# Designing a minibinder against the phosphohistidine phosphatase SixA

This site on SixA, a phosphohistidine phosphatase from Tissierellia, confronts a binder with two kinds of chemistry. One part is crowded with arginines and lysines, with acidic residues mixed among them. The other offers proline, leucine and phenylalanine side chains bordered by glutamines. An 87-residue helical minibinder has to face both at once.

Target sequence: MSKYLILYRHGMAEDKEKSTDDDLRSLSLRGKKLLKKSVSGFKTMLGNHKNIKIYSSPKLRARETADMLSEELDLEDPIYLDFLGTGGSVRLLRDLVTDIEPETAAIIVGQQPFLSLWSQELSGTFLRFKKGTAACFKLPDEGGEAKAELTWYLQTREFVKIDEK

Starting binder sequence: MNVKDLNFMKLVMDILDRFDGKSLINLAKKVEKMDLDILRMFLEFVKEYEKELKKKGELTEERKEGFEQIKNLVESEIKIKEKEEKQ

Predicted structure:
Amino acid sequence: MSKYLILYRHGMAEDKEKSTDDDLRSLSLRGKKLLKKSVSGFKTMLGNHKNIKIYSSPKLRARETADMLSEELDLEDPIYLDFLGTGGSVRLLRDLVTDIEPETAAIIVGQQPFLSLWSQELSGTFLRFKKGTAACFKLPDEGGEAKAELTWYLQTREFVKIDEK
Amino acid sequence: MNVKDLNFMKLVMDILDRFDGKSLINLAKKVEKMDLDILRMFLEFVKEYEKELKKKGELTEERKEGFEQIKNLVESEIKIKEKEEKQ
């Protein structure tokens, strides 16, 4: 009974110049539009699972991305976790994944550079995440130190193309 | 480290010129070892250098991305170390 982890980088955000707190920087209008165009291709790659859960960094750009995904995919509201914002420990990420029920896909919406660092720690493969990029890993049947296996890794433009005829 | 320290400049330029996993992992390790005062100085340096490149017209989209990642990494470590000081 397989578990999957999807690392998802937030969409394009507004520039920083007007905010005193980077955590409150929102998605740009262009970022929202592009993300919305990509969702059906993402849904195709996500596939079917008994349970799909979204977890998110508390940074606003990540929350807005997670909220849009949950709405467009008709999922329960995202769960916001502080450690996904600080990016400190892959151990906390492993603990989260260990508690997930079988046949569940967990979507983790976050920011760079932590997604790249986590991909290295989880799978031994360093992945670059452009905004709106996602990578899917099949998790070992038991928790512990076994490496996750990368099953797909796609950028926004590829998600858009999947749904084009 | 001083804001004008060439070591700060070298750390930033390694990311901006050689955008690969090795450079990023190396930066993450060094940032983890910096104490809080140095982290704050480094963050200030990074922000000011980004502004300087923007004024010169040298802040490409790829360089903006590099700066975002550096700032996220340093800001995260600052938050972790601030929490440790309050406990």
């Amino acid at each position: 009974m397989s578990k999957y982890l999807i690392l998802y980088r937030h969409g394009m955000a507004e520039d920083k110049e007007k905010s005193t707190d980077d955590d409150l920087r929102s998605l740009s209008l262009r970022g929202k539009k592009l993300l919305k165009k990509s969702v059906s291709g993402f849904k195709t790659m996500l596939g079917n699972h008994k349970n799909i859960k979204i977890y998110s960094s508390p940074k606003l750009r990540a929350r807005e991305t997670a909220d849009m995904l949950s709405e467009e995919l008709d999922l329960e509201d995202p769960i916001y976790l502080d450690f996904l914002g600080t990016g400190g420990s892959v151990r906390l990420l492993r603990d989260l994944v260990t508690d997930i029920e079988p046949e569940t896909a967990a979507i983790i919406v976050g920011q760079q550079p932590f997604l790249s660092l986590w991909s290295q720690e989880l799978s031994g493969t360093f992945l670059r995440f452009k905004k709106g990029t996602a990578a899917c890993f099949k998790l070992p049947d038991e928790g512990g130190e076994a490496k996750a296996e990368l099953t797909w890794y796609l950028q926004t433009r590829e998600f858009v193309k999947i749904d084009e005829k | 480290m001083n804001v004008k320290d060439l070591n700060f400049m070298k750390l930033v330029m390694d990311i901006l010129d050689r955008f690969d996993g090795k450079s990023l992992i190396n930066l993450a390790k060094k940032v983890e070892k910096m104490d809080l005062d140095i982290l704050r100085m480094f963050l200030e340096f990074v922000k000011e250098y980004e502004k300087e490149l923007k004024k010169k017209g040298e802040l490409t989209e790829e360089r903006k991305e590099g700066f975002e990642q550096i700032k996220n990494l340093v800001e995260s470590e600052i938050k972790i170390k601030e929490k440790e000081e309050k406990q």

None of these binders has been made or assayed, and all structures and outcomes are computed predictions.

In the starting model, the binder's helix 4 supplies most of the contacts. Its Glu65 and Glu68 pair with target arginines, while Gln69, Asn72 and Leu73 follow the target's Gln112–Phe114 stretch. Helix 2 meets the target around Gln120 and Phe126. Each trial is compared with the baseline, meaning the best design up to that point.

## Trial 1: Glu65Asp

Glu65Asp, in helix 4, ranks better and becomes the baseline. Both acids form a salt bridge with the target's Arg9, but aspartate is shorter by a methylene group and may hold that pairing with less flexibility to give up. The binder's Phe19 also gains contact with target Phe126, so the benefit need not be entirely local.

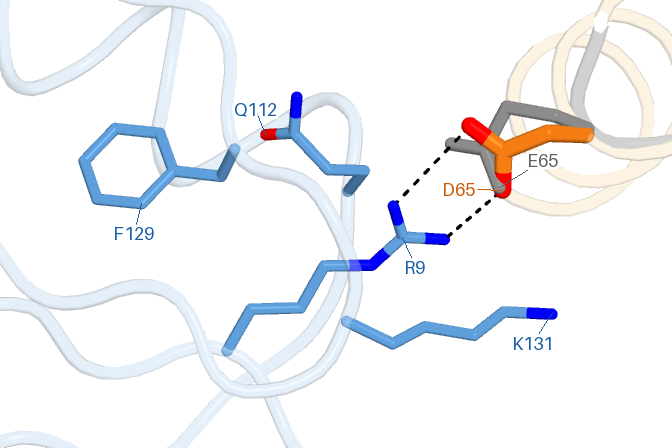
Glu65Asp near target Arg9 and Lys131, with the old side chain in gray, the new one in orange and target residues in blue. Only one of the repeated predictions is pictured each time, with dashes for its possible hydrogen bonds; some don't hold up in repeat predictions, and the text doesn't count them.

## Trial 2: Ser76Gly

With Ser76Gly, further along helix 4, the design ranks better, and the substitution is kept. Serine hydrogen-bonds to the backbone of target Thr86 and rests against Thr86 and Phe114, whereas glycine only grazes Thr86. The binder's Lys79 now settles against Thr86. Removing the side chain may let the helix sit more comfortably, though the contacts alone do not explain the gain.

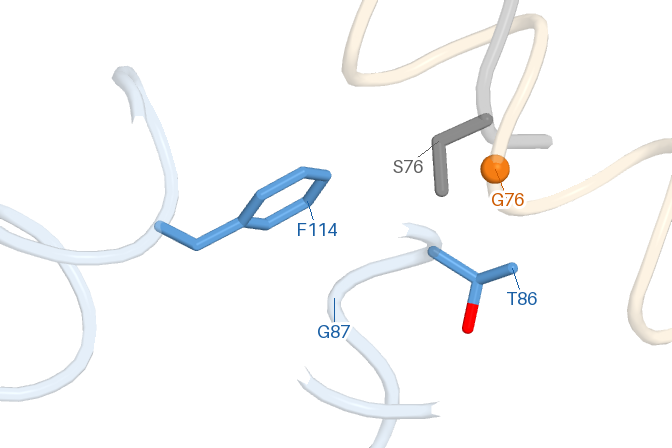
Ser76Gly beside target Thr86, Gly87 and Phe114.

## Trial 3: Phe19Glu + Gly21Leu + Asp65Lys + Gln69Phe

Phe19Glu + Gly21Leu + Asp65Lys + Gln69Phe ranks far worse, and the baseline stands. In the baseline, loop residue Phe19 makes a backbone hydrogen bond to target Arg128, and Gly21 in helix 2 brushes target Phe126. Asp65 pairs with target Arg9, and Gln69 lies against target Gln112 and Pro113.

The variant cannot be placed reliably on the target. Putting a positive charge beside Arg9 is a plausible cause, as is the added bulk at positions 21 and 69, but this trial cannot separate the substitutions.

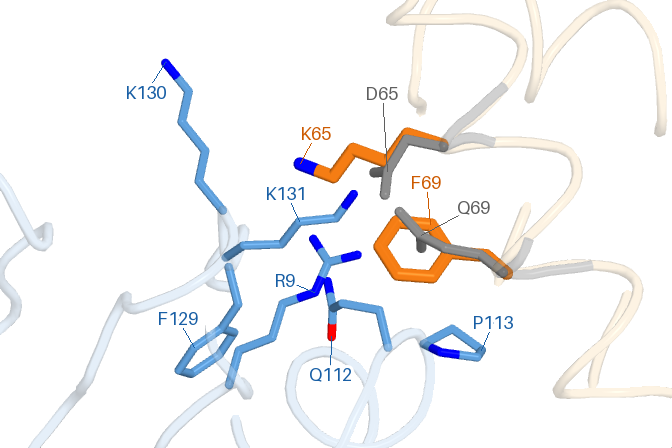
Gln69Phe and Asp65Lys laid onto the baseline pose, near target Arg9, Gln112, Pro113 and Lys131.

## Trial 4: Asn72Trp

Asn72Trp ranks far worse and is dropped. The asparagine, in helix 4, hydrogen-bonds to the backbone of target Gln112, and with tryptophan no dependable binding arrangement emerges. A small amide can approach a backbone closely, while the large indole probably both forfeits that bond and crowds the neighboring target loop.

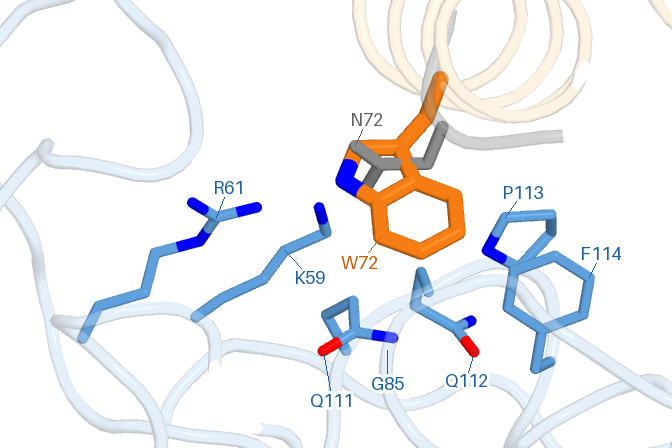
Asn72Trp among target Arg61, Gln111, Gln112, Pro113 and Phe114.

## Trial 5: Gln69Phe

On its own, Gln69Phe ranks far worse, leaving the baseline unchanged. Glutamine lies against target Gln112 and Pro113, whereas phenylalanine meets Pro113 and Leu117, and the binder shifts.

Helix 2 picks up new contacts, including a salt bridge from Lys29 to target Glu121. However, binder Leu24 leaves target Pro113 and Leu117, and Phe19 loses its bond to target Arg128. The ring appears to find hydrophobic company at the expense of the wider fit.

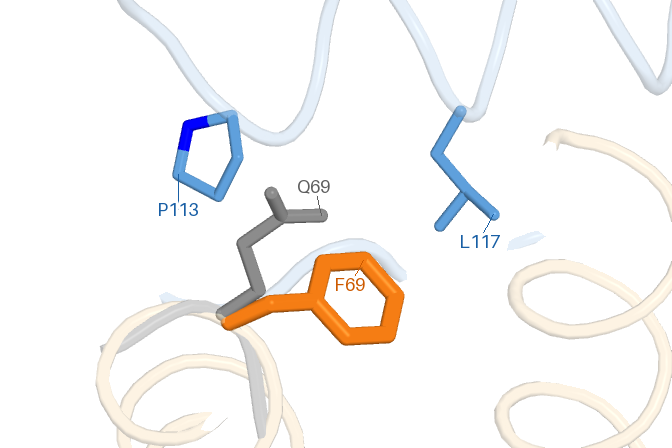
Gln69Phe near target Pro113 and Leu117, with the old binder laid onto the new pose.

## Trial 6: Leu24Ala + Gln69Phe + Asn72Glu + Ile80Lys

The combination Leu24Ala + Gln69Phe + Asn72Glu + Ile80Lys ranks far worse and is discarded. In helix 2, Ala24 keeps leucine's contact with target Phe126 but loses Pro113 and Leu117. Phe69 leaves target Gln112 and spreads across Pro113, Ser116, Leu117 and Phe126. Glu72 trades the backbone hydrogen bond for a salt bridge with target Lys16, close to the like-charged Asp22. Lys80 gives up isoleucine's faint contact with target Thr86 and Gly88.

The binder shifts again, and its acids change partners: Asp65 moves from target Arg9 to Arg128 and Lys130, and Glu68 exchanges Arg25 for Arg9. The new salt bridges evidently do not compensate. Gln69Phe is damaging alone, but the share of the other substitutions is unknown.

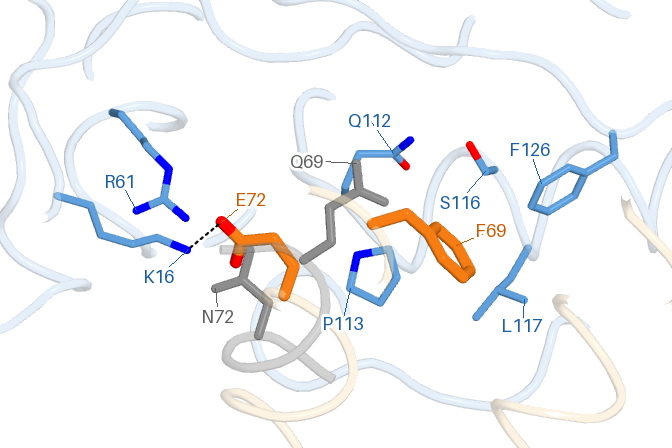
Asn72Glu and Gln69Phe with target Lys16, Gln112, Pro113, Leu117 and Phe126.

## Trial 7: Glu68Ile

Glu68Ile ranks far worse, so glutamate stays. From helix 4, the acid bridges target Arg25 and Arg61, despite lying near target Asp22. With isoleucine, the prediction no longer settles on a trustworthy complex. A branched hydrocarbon cannot balance the arginines' charge, which suggests that those pairings outweigh any repulsion from Asp22.

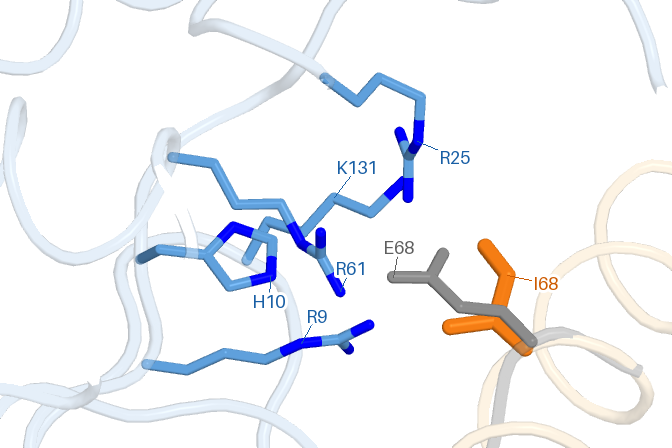
Glu68Ile laid onto the baseline pose, near target Arg9, His10, Arg25 and Arg61.

## Trial 8: Glu77Ala

Glu77Ala leaves the ranking about the same and is not adopted. This helix 4 glutamate only skims target Thr86, and alanine makes no lasting contact. There seems to be little at the interface to lose here.

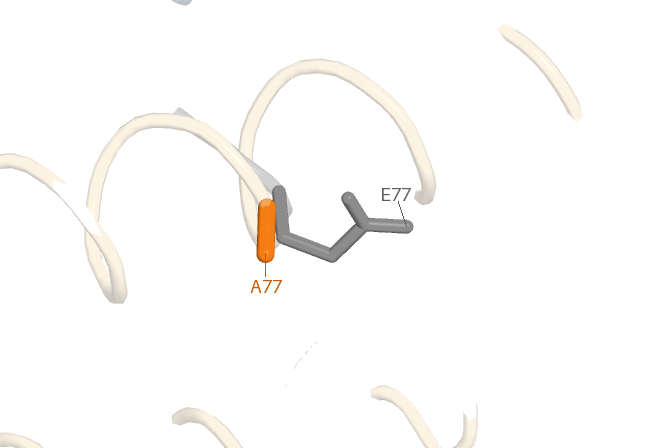
Glu77Ala, with no target residue close enough to be drawn.

## Trial 9: Lys54Val

Lys54Val, in helix 3, ranks about level with the baseline, which is retained. Neither residue holds a consistent target contact in this comparison. The lysine does pair with target Glu17 in the starting model, but that salt bridge appears to be intermittent and dispensable.

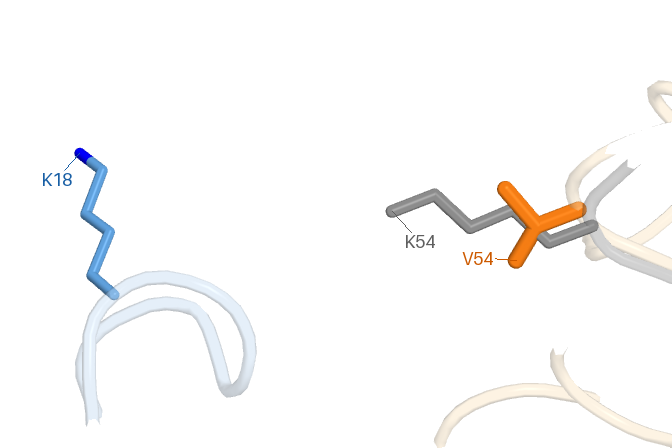
Lys54Val near target Lys18.

## Trial 10: Phe19Lys

The ranking hardly moves with Phe19Lys, and phenylalanine remains. Both residues make the backbone hydrogen bond to target Arg128. A bond made through the main chain can survive a change of side chain, which may be why this loop position accepts such different chemistry.

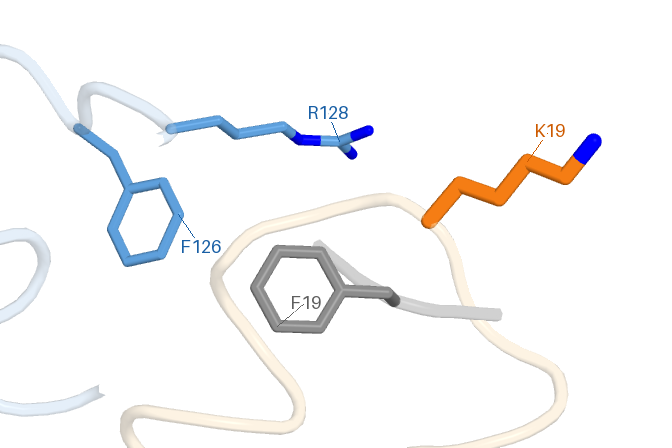
Phe19Lys beside target Phe126 and Arg128.

## Trial 11: Glu68Lys

Glu68Lys ranks far worse and is rejected. The acid that pairs with target Arg25 and Arg61 becomes a base, and the binder has no credible placement. Lysine could in principle suit target Asp22, but it would also face the arginines. Since isoleucine fails too, losing the carboxylate is the simplest explanation for both results.

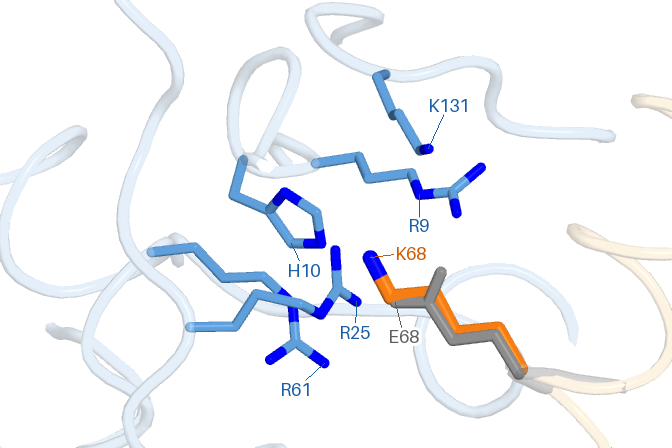
Glu68Lys laid onto the baseline pose, with target Arg9, Arg25, Arg61 and Lys131.

## Trial 12: Gly21Leu

With Gly21Leu the design ranks worse, so glycine is kept. Glycine scarcely reaches target Phe126, while leucine rests against both Phe126 and Gln120. Binder Phe19 also gains contact with target Ser116, and Glu68 pairs with target Lys131.

Along helix 2, however, Ile25 loses target Gln120 and Ala28 loses target Leu117. The larger residue may act as a wedge, making its own contacts while lifting its neighbors away.

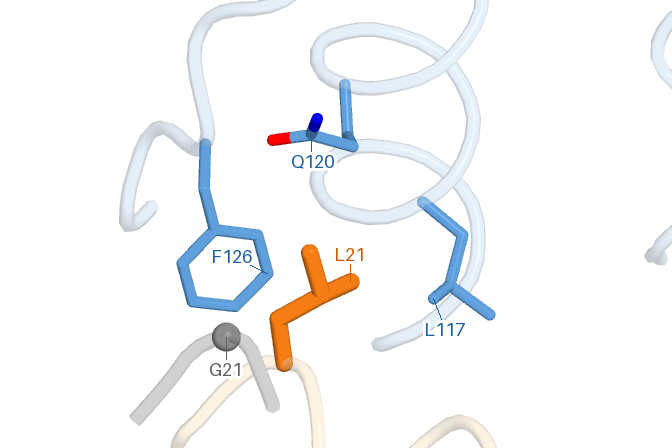
Gly21Leu near target Leu117, Gln120 and Phe126.

## Trial 13: Lys71Glu

Lys71Glu ranks better and joins Glu65Asp and Ser76Gly in the baseline. The helix 4 lysine has no stable partner, and in the starting model it sits near the like-charged target Lys16. Glutamate forms a salt bridge with Lys16, and binder Ile80 gains contact with target Thr86. The charge reversal probably helps by turning an unproductive neighbor into a partner.

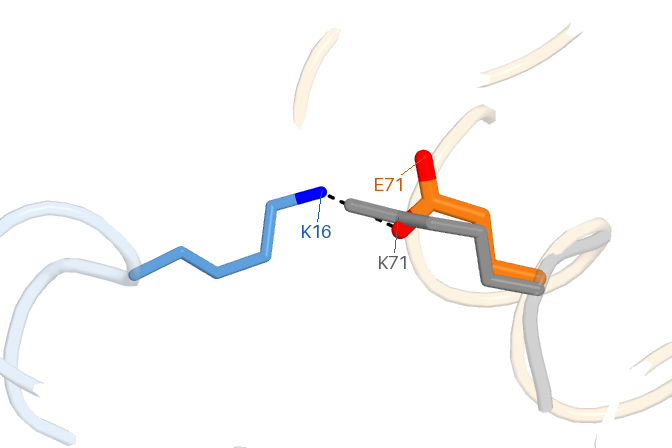
Lys71Glu beside target Lys16.

## Trial 14: Gln69Asn

Gln69Asn ranks about the same, and the baseline keeps glutamine. The shorter amide preserves the contacts with target Gln112 and Pro113, and binder Phe19 now reaches Gln112 too. Set beside the phenylalanine result, this suggests that position 69 tolerates a modest polar group much more readily than an aromatic ring.

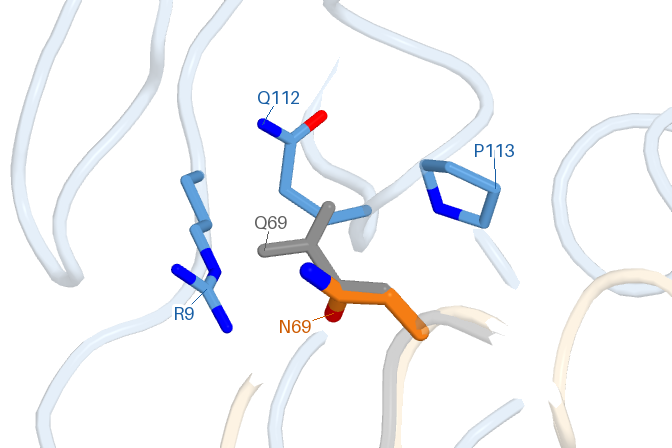
Gln69Asn with target Arg9, Gln112 and Pro113.

## Trial 15: Phe8Ile + Leu24Thr + Gln69Asn + Glu77Met

Together, Phe8Ile + Leu24Thr + Gln69Asn + Glu77Met rank better, and all are carried forward. Position 8, in helix 1, has no persistent target contact before or after, and position 77 still only skims target Thr86. Thr24 keeps target Leu117 and Phe126 but releases Pro113, while Asn69 stays against Gln112 and Pro113.

Binder Phe19 gains contact with Gln112 and Pro113, perhaps using room left by the smaller residues at 24 and 69. Gln69Asn alone is neutral and the others are not isolated, so the gain belongs to the set.

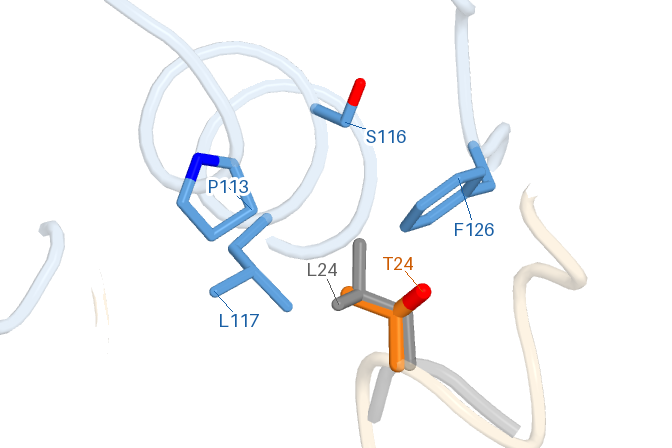
Leu24Thr beside target Pro113, Ser116, Leu117 and Phe126.

## The resulting design

The design from trial 15 is the best overall. It ranks far better than the start, and its interface is predicted with confidence. It carries Phe8Ile + Leu24Thr + Glu65Asp + Gln69Asn + Lys71Glu + Ser76Gly + Glu77Met.

Final binder sequence: MNVKDLNIMKLVMDILDRFDGKSTINLAKKVEKMDLDILRMFLEFVKEYEKELKKKGELTEERKDGFENIENLVEGMIKIKEKEEKQ

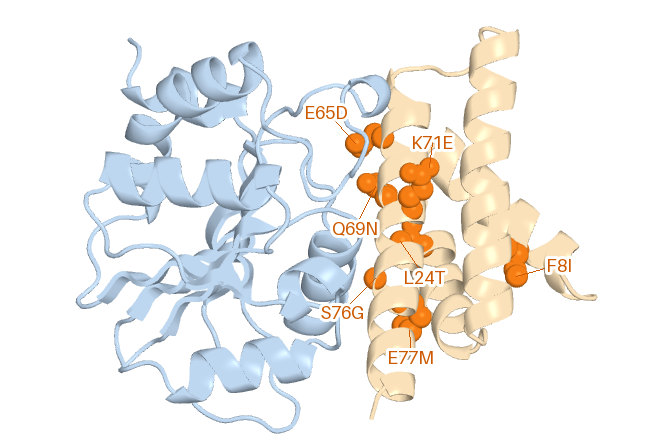
The final complex, with the target in pale blue, the binder in pale orange and side chains that differ from the start as orange spheres.

## What this target wants from a binder

The predictions favor acids along helix 4, facing the target's basic residues. Glu68, paired with target Arg25 and Arg61, tolerates neither replacement tried. Aspartate is preferred to glutamate at 65, where it meets target Arg9 and Lys131 in the final model, and glutamate is preferred to lysine at 71, opposite target Lys16.

Against the target's Gln112 and Pro113, the models favor amides: asparagine at 72 for the backbone hydrogen bond, and glutamine or asparagine at 69. Glycine does better than serine at 76. The binder's Phe19, Thr24, Ile25, Ala28 and Leu73 cover the target surface around Pro113, Leu117 and Phe126, although position 19 also accepts lysine in an earlier baseline. Positions 54 and 77 look permissive.

The changes to avoid are removing the acid at 68 and adding bulk at 21, 69 or 72. New contacts at this site are not enough to improve predicted binding when they displace the ones that already seat the binder.